Interviewer: The target is a YpoC family protein from Aquibacillus, possibly a single domain of it.

Target sequence: MFDKGKQYIAEWKRSKDTIATLYNERKYKDAVEPMLQQVTAFKKALYEVNKKNDSSRETFQSDVKDFSYKPMNVTDRVTFIEENPEQYHCYIQLNELFMELEKIYARAEIMEARNS

Starting minibinder sequence: DEEEEDREDLESFLKWIRFFRRRRRAEDAGLTVEEKIKRVKSIIRIVEATFRGLSEFMPVSPAVKKAYKAYIAELRAELRRLKEELRRELQ

Modelled complex:
């Protein structure tokens, strides 16, 4: 259960150092596409753990209101990264979000085991 | 040039601060004092974690460090004000 989200988290862990190097070398434009791809993966994993579908009719901000498993301030944190992916500290923020998501997945799996 | 890089880093950090400041002001609609306290505490944790991460991966200019300390002080002052407001509501 939650297999795709775990794969997204593992993929972030594998690729994050390469992305960090781009920012450290001031190659901000080169970081934009991989960062946006990883934010999309983060959001997909967040929907999965909450057993919700990403409807084209609703915004992320609106959907998150119904999520039981979410990082604090997740809407603001994700929105800033999506609007400003060239900003060097966005890497740090996205890494924090993925670390929080990994803990959320561990908690959610425990809760699923108890309800089975 | 190192000075230009430091200026760019400062502007990036300030843009992030201003974004969160604007979003916090918008929170006033419909939030209780207790909810506002929780949000400010969360922002403090996020900002502290971000600065720690930056310090571990990149050189941090004195200007960025000064901006960080000033913003944390602003947030902690806001937190004190909200806690006092909550105390008055409970009396």
């Amino acid at each position: 259960m939650f297999d795709k989200g775990k794969q997204y988290i593992a993929e972030w862990k594998r690729s994050k150092d390469t992305i960090a190097t781009l920012y450290n070398e001031r190659k901000y434009k080169d970081a934009v596409e991989p960062m946006l791809q990883q934010v999309t993966a983060f959001k997909k994993a967040l929907y999965e753990v909450n057993k919700k579908n990403d409807s084209s009719r609703e915004t992320f901000q609106s959907d998150v209101k119904d999520f039981s498993y979410k990082p604090m301030n997740v809407t603001d944190r994700v929105t800033f990264i999506e609007e400003n992916p060239e900003q060097y500290h966005c890497y740090i923020q996205l890494n924090e979000l993925f670390m929080e998501l990994e803990k959320i997945y561990a908690r959610a799996e425990i809760m699923e085991a108890r309800n089975s | 040039d190192e000075e230009e890089e430091d200026r760019e880093d400062l502007e990036s950090f300030l843009k992030w601060i201003r974004f969160f400041r604007r979003r916090r002001r918008a929170e006033d609609a419909g939030l209780t004092v207790e909810e506002k306290i929780k949000r400010v505490k969360s922002i403090i944790r996020i900002v502290e974690a971000t600065f720690r991460g930056l310090s571990e991966f990149m050189p941090v200019s004195p200007a960025v460090k000064k901006a960080y300390k000033a913003y944390i002080a602003e947030l902690r002052a806001e937190l004190r004000r909200l806690k006092e407001e909550l105390r008055r509501e409970l009396q």

Designer: Every structure and binding outcome here is a prediction from modeled complexes, not a measurement.

Interviewer: Could replacing the binder's R with N at position 23 and M with D at 58 tighten its hold?

Designer: No, the predicted hold is looser, so the starting design remains the parent. In helix 1, N23 trades a salt bridge with the target's D76 for a hydrogen bond. In a loop, D58 loses methionine's contacts with the target's N24 and Y88. Either replacement could be responsible.

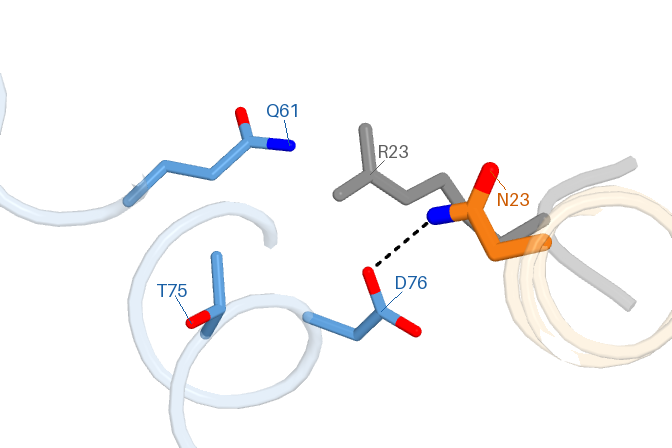
R to N at binder position 23 near the target's Q61, T75 and D76, with the old side chain gray, the new one orange and target residues blue. These views use one predicted model apiece and draw its polar contacts as dashes; some don't hold up in repeat predictions, and the text doesn't count them.

Interviewer: Imagine the parent with E to Y at position 5 and W to S at 16. How would affinity compare?

Designer: Predicted affinity is comparable, and the parent stays. Both sit in helix 1. Y5 gives up a salt bridge to the target's R26 but lies against R26 and Y28. Little S16 keeps the target's F80 while losing H89 and Q93. New contacts, including the binder's F20 with F80, may compensate.

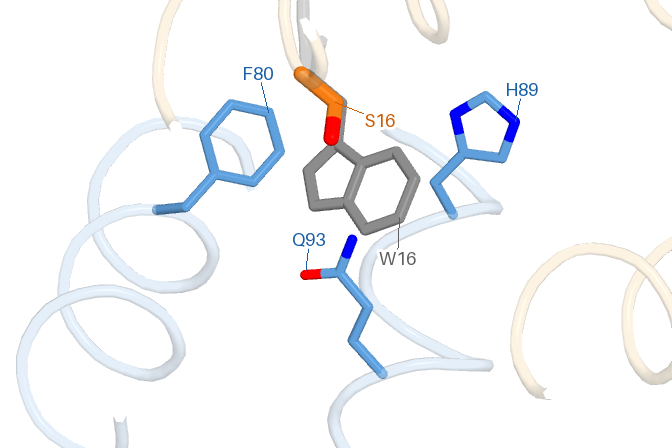
W to S at position 16, with the target's F80, H89 and Q93.

Interviewer: Do I to V at position 43 and R to H at 45 make it stick better?

Designer: No, modeled binding stays roughly where it was, so neither is kept. These helix 2 residues are peripheral. Either side chain at 43 only grazes the target's N73, and H45 loses just a faint contact with its M72.

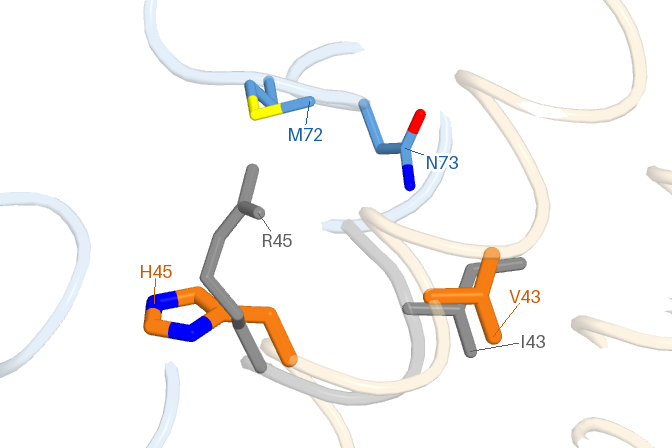
I to V at position 43 and R to H at 45, with the target's M72 and N73.

Interviewer: Any binding benefit from E to R at position 8?

Designer: No predicted benefit or harm, and it is not adopted. Both residues merely brush the target's Y28 from helix 1, which probably explains why reversing the charge matters little.

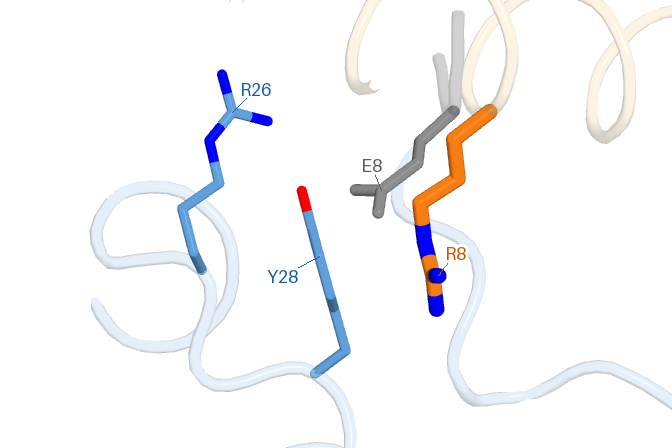
E to R at position 8, with the target's R26 and Y28.

Interviewer: How does F to W at position 20 alter recognition?

Designer: Predicted recognition is unchanged, so F20 stays. Tryptophan still rests against the target's D76 and R77 and also reaches N73. There seems to be room for a larger ring, but no reward.

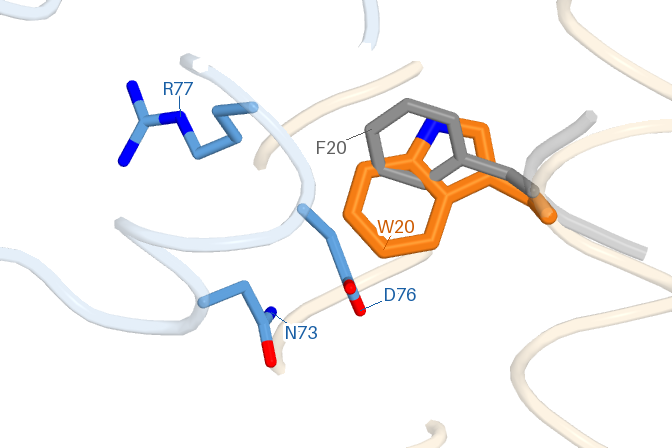
F to W at position 20, with the target's N73, D76 and R77.

Interviewer: Could D to V at position 9 and G to F at 53 tighten the hold?

Designer: No, the computed hold is far looser, and both are dropped. In helix 1, V9 loses aspartate's salt bridge to the target's R26 and its contact with Y88. In helix 2, F53 presses against the target's Y88 and I92, where glycine only skimmed I92. The binder shifts, its L54 leaving Y88 and its F57 leaving I92. Crowding by the new ring is plausible, though the replacements are not separated.

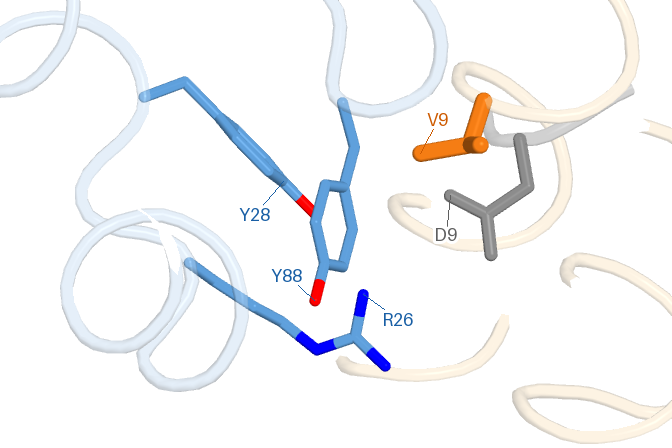
D to V at position 9, with the target's R26, Y28 and Y88.

Interviewer: Suppose the only difference is L to F at position 54. What happens to affinity?

Designer: Predicted affinity is lower, so L54 stays. From helix 2, leucine nestles against the target's Y88, H89 and I92, whereas phenylalanine loses I92. A branched side chain probably fits here better than a flat ring.

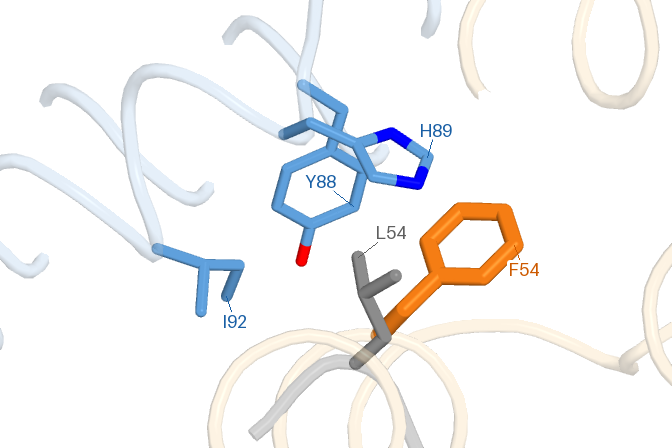
L to F at position 54, with the target's Y88, H89 and I92.

Interviewer: Does F to M at position 19 improve binding?

Designer: No, modeled binding is worse, and we keep F19. Its ring spans the target's D76, T79 and F80. Methionine misses T79, and the binder's neighboring F20 loses D76. A broad, rigid ring seems to cover this surface better than a flexible chain.

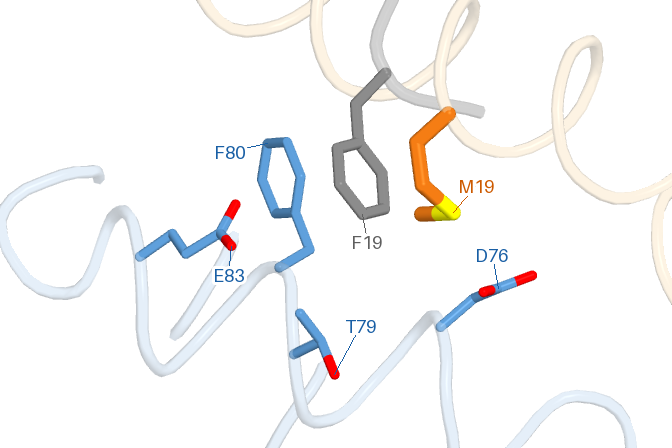
F to M at position 19, with the target's D76, T79, F80 and E83.

Interviewer: Any benefit from D to E at position 9 with W to L at 16?

Designer: None, the pair is a predicted liability and is discarded. Despite keeping the charge, E9 loses the target's R26 and Y88. L16 keeps F80 but loses H89 and Q93. The earlier serine variant lost those too without harm, so I cannot simply blame the missing tryptophan.

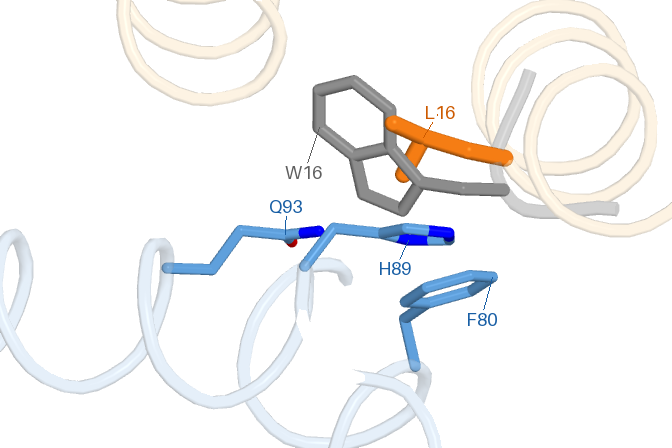
W to L at position 16, with the target's F80, H89 and Q93.

Interviewer: How do F to N at position 19 and L to F at 54 affect recognition?

Designer: Predicted recognition is far worse, so the parent stands. No reliable binding arrangement emerges, leaving no new contacts to read. F54 was already unfavorable alone, and small, polar N19 plausibly adds to the damage by removing the ring beside the target's F80.

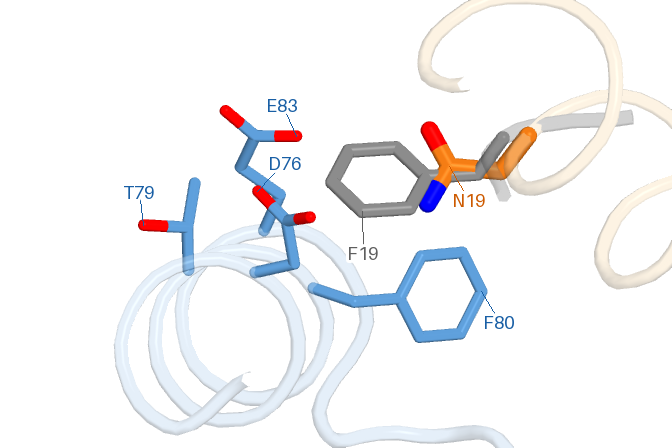
F to N at position 19, with the target's D76, T79, F80 and E83.

Interviewer: Could R to F at position 39 and I to H at 46 strengthen the hold?

Designer: No, the predicted hold loosens, and neither is kept. In helix 2, F39 touches the target's N73 but cannot replace arginine's salt bridge to D76. H46 retains the target's R77 and exchanges N73 for Q93. The lost charge pair may matter, but so may the histidine.

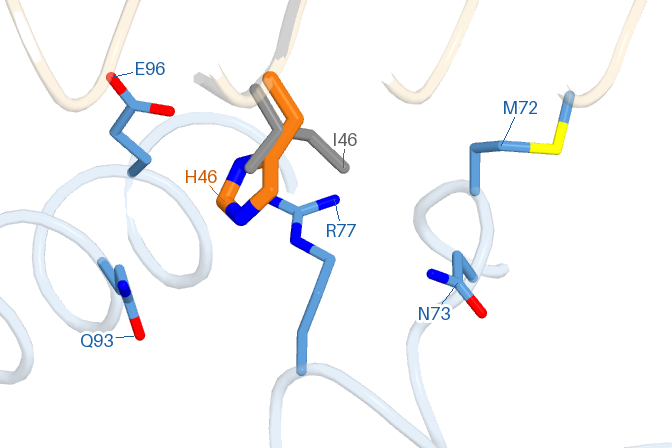
I to H at position 46, with the target's M72, N73, R77, Q93 and E96.

Interviewer: Imagine just M to R at position 58. How would affinity compare?

Designer: Predicted affinity is higher, and this variant becomes the parent. Arginine's long chain preserves the contact with the target's Y88, though it loses N24 and brings positive charge near R26. Meanwhile, the binder's E8 gains a salt bridge to R26. That may help, but the contacts do not fully explain the gain.

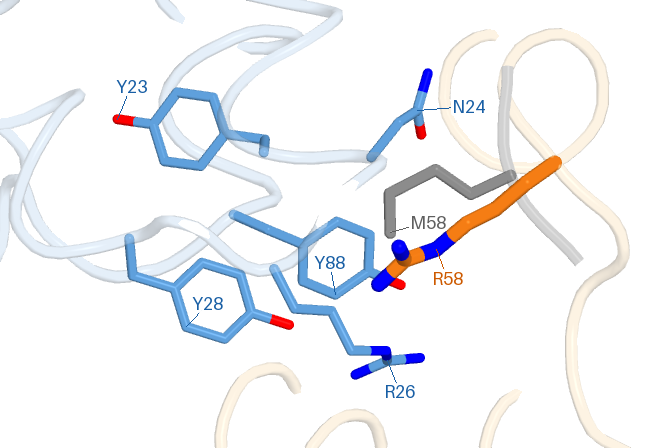
M to R at position 58, with the target's Y23, N24, R26, Y28 and Y88.

Interviewer: Does R to K at position 23 make it stick better?

Designer: No, computed binding is about the same, so R23 stays. Lysine still lies against the target's D76 without the salt bridge, suggesting that this bridge is dispensable.

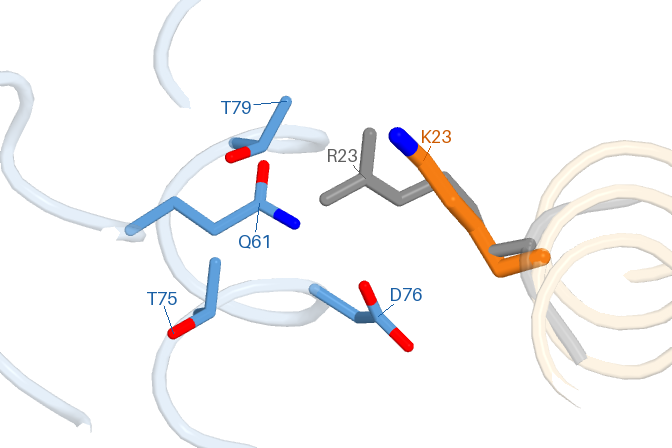
R to K at position 23, with the target's Q61, T75, D76 and T79.

Interviewer: Any benefit from E to Q at position 27 with S to P at 55?

Designer: Yes, a predicted benefit, and both join R58 in the new parent. In helix 1, neutral Q27 removes a negative charge near the target's D76, probably easing repulsion. Neither serine nor proline at 55 makes steady contact, though proline could reshape helix 2. The binder's D9 gains a hydrogen bond to the target's Y88, while its E8 and D9 lose their salt bridges to R26. Neither replacement can take sole credit.

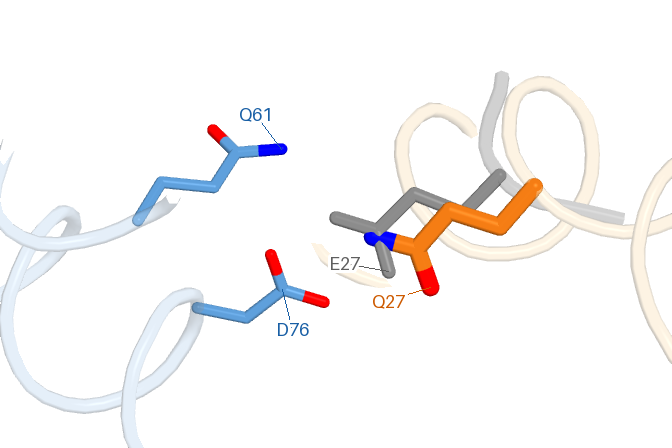
E to Q at position 27, with the target's Q61 and D76.

Interviewer: How does E to R at position 8 alter recognition in this parent?

Designer: Predicted recognition is unchanged, so E8 stays. Neither side chain steadily touches the target. The binder's S12 loses its hydrogen bonds to the target's Q87 and H89, at no evident cost.

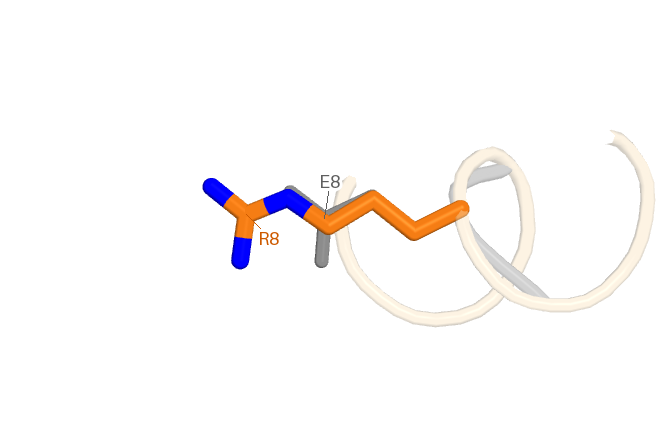
E to R at position 8, with no target residue near enough to draw.

Interviewer: Could R to Q at position 23 and I to S at 46 tighten the hold?

Designer: No, the modeled hold is similar, and the parent remains. Q23 swaps the salt bridge with the target's D76 for a hydrogen bond, and S46 only skims R77, which isoleucine rested against. Both positions appear tolerant. N23 bonded similarly, which hints that D58 was the trouble in that earlier pair.

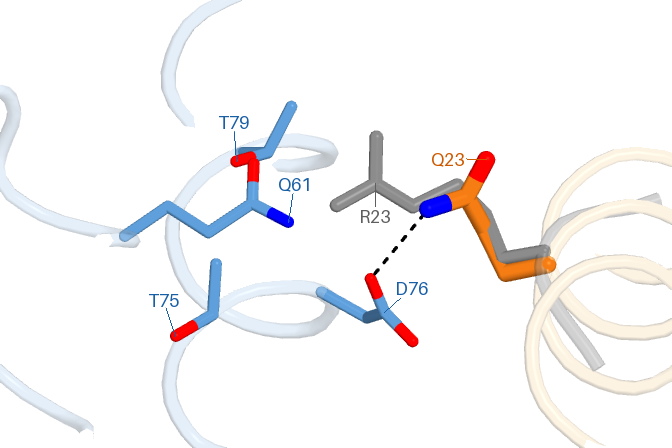
R to Q at position 23, with the target's Q61, T75, D76 and T79.

Interviewer: Picture this parent with only R to K at position 23. How would affinity compare?

Designer: Predicted affinity is comparable, so R23 is retained. Again lysine keeps contact with the target's D76, and losing the salt bridge makes little difference.

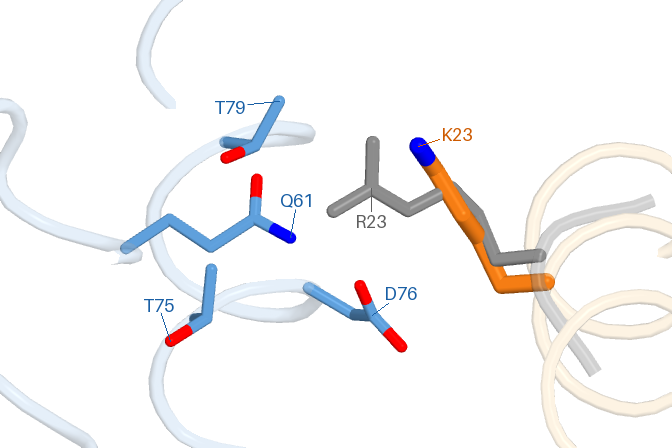
R to K at position 23, with the target's Q61, T75, D76 and T79.

Interviewer: Which design is best overall?

Designer: The one with E to Q at 27, S to P at 55 and M to R at 58. Its modeled interface is confident, and its predicted binding is far better than the starting design's.

Its sequence: DEEEEDREDLESFLKWIRFFRRRRRAQDAGLTVEEKIKRVKSIIRIVEATFRGLPEFRPVSPAVKKAYKAYIAELRAELRRLKEELRRELQ

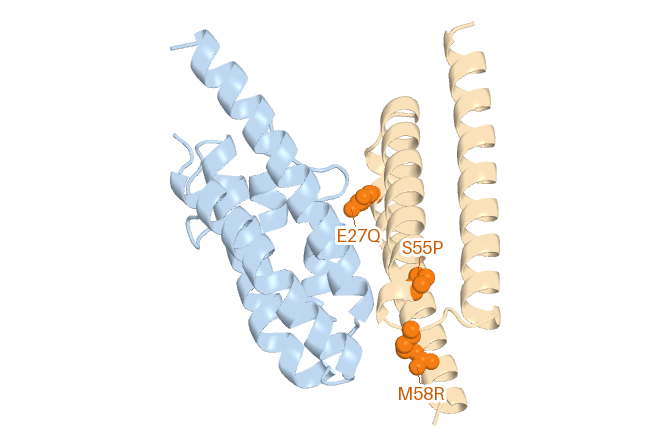
The final complex, with the target pale blue, the binder pale orange and the side chains that differ from the start as orange spheres.

Interviewer: What does this target want from a binder?

Designer: The predictions favor an aromatic ring at binder position 19 against the target's T79 and F80, and leucine at 54, which meets Y88, H89 and I92 in the starting complex. Arginine is favored at 58 beside the target's Y88, as is neutral Q27 near D76 when paired with P55. The binder's W16 and F57 also make broad contacts, though W16 is replaceable in one pairing and F57 is never varied. Position 20 accepts either F or W, and positions 8 and 23 tolerate changes in charge.

The predictions argue against methionine at 19 and phenylalanine at 54. With less certainty, because the replacements come in pairs, they also discourage asparagine at 19, bulk at 53, aspartate at 58 and giving up D9 or R39.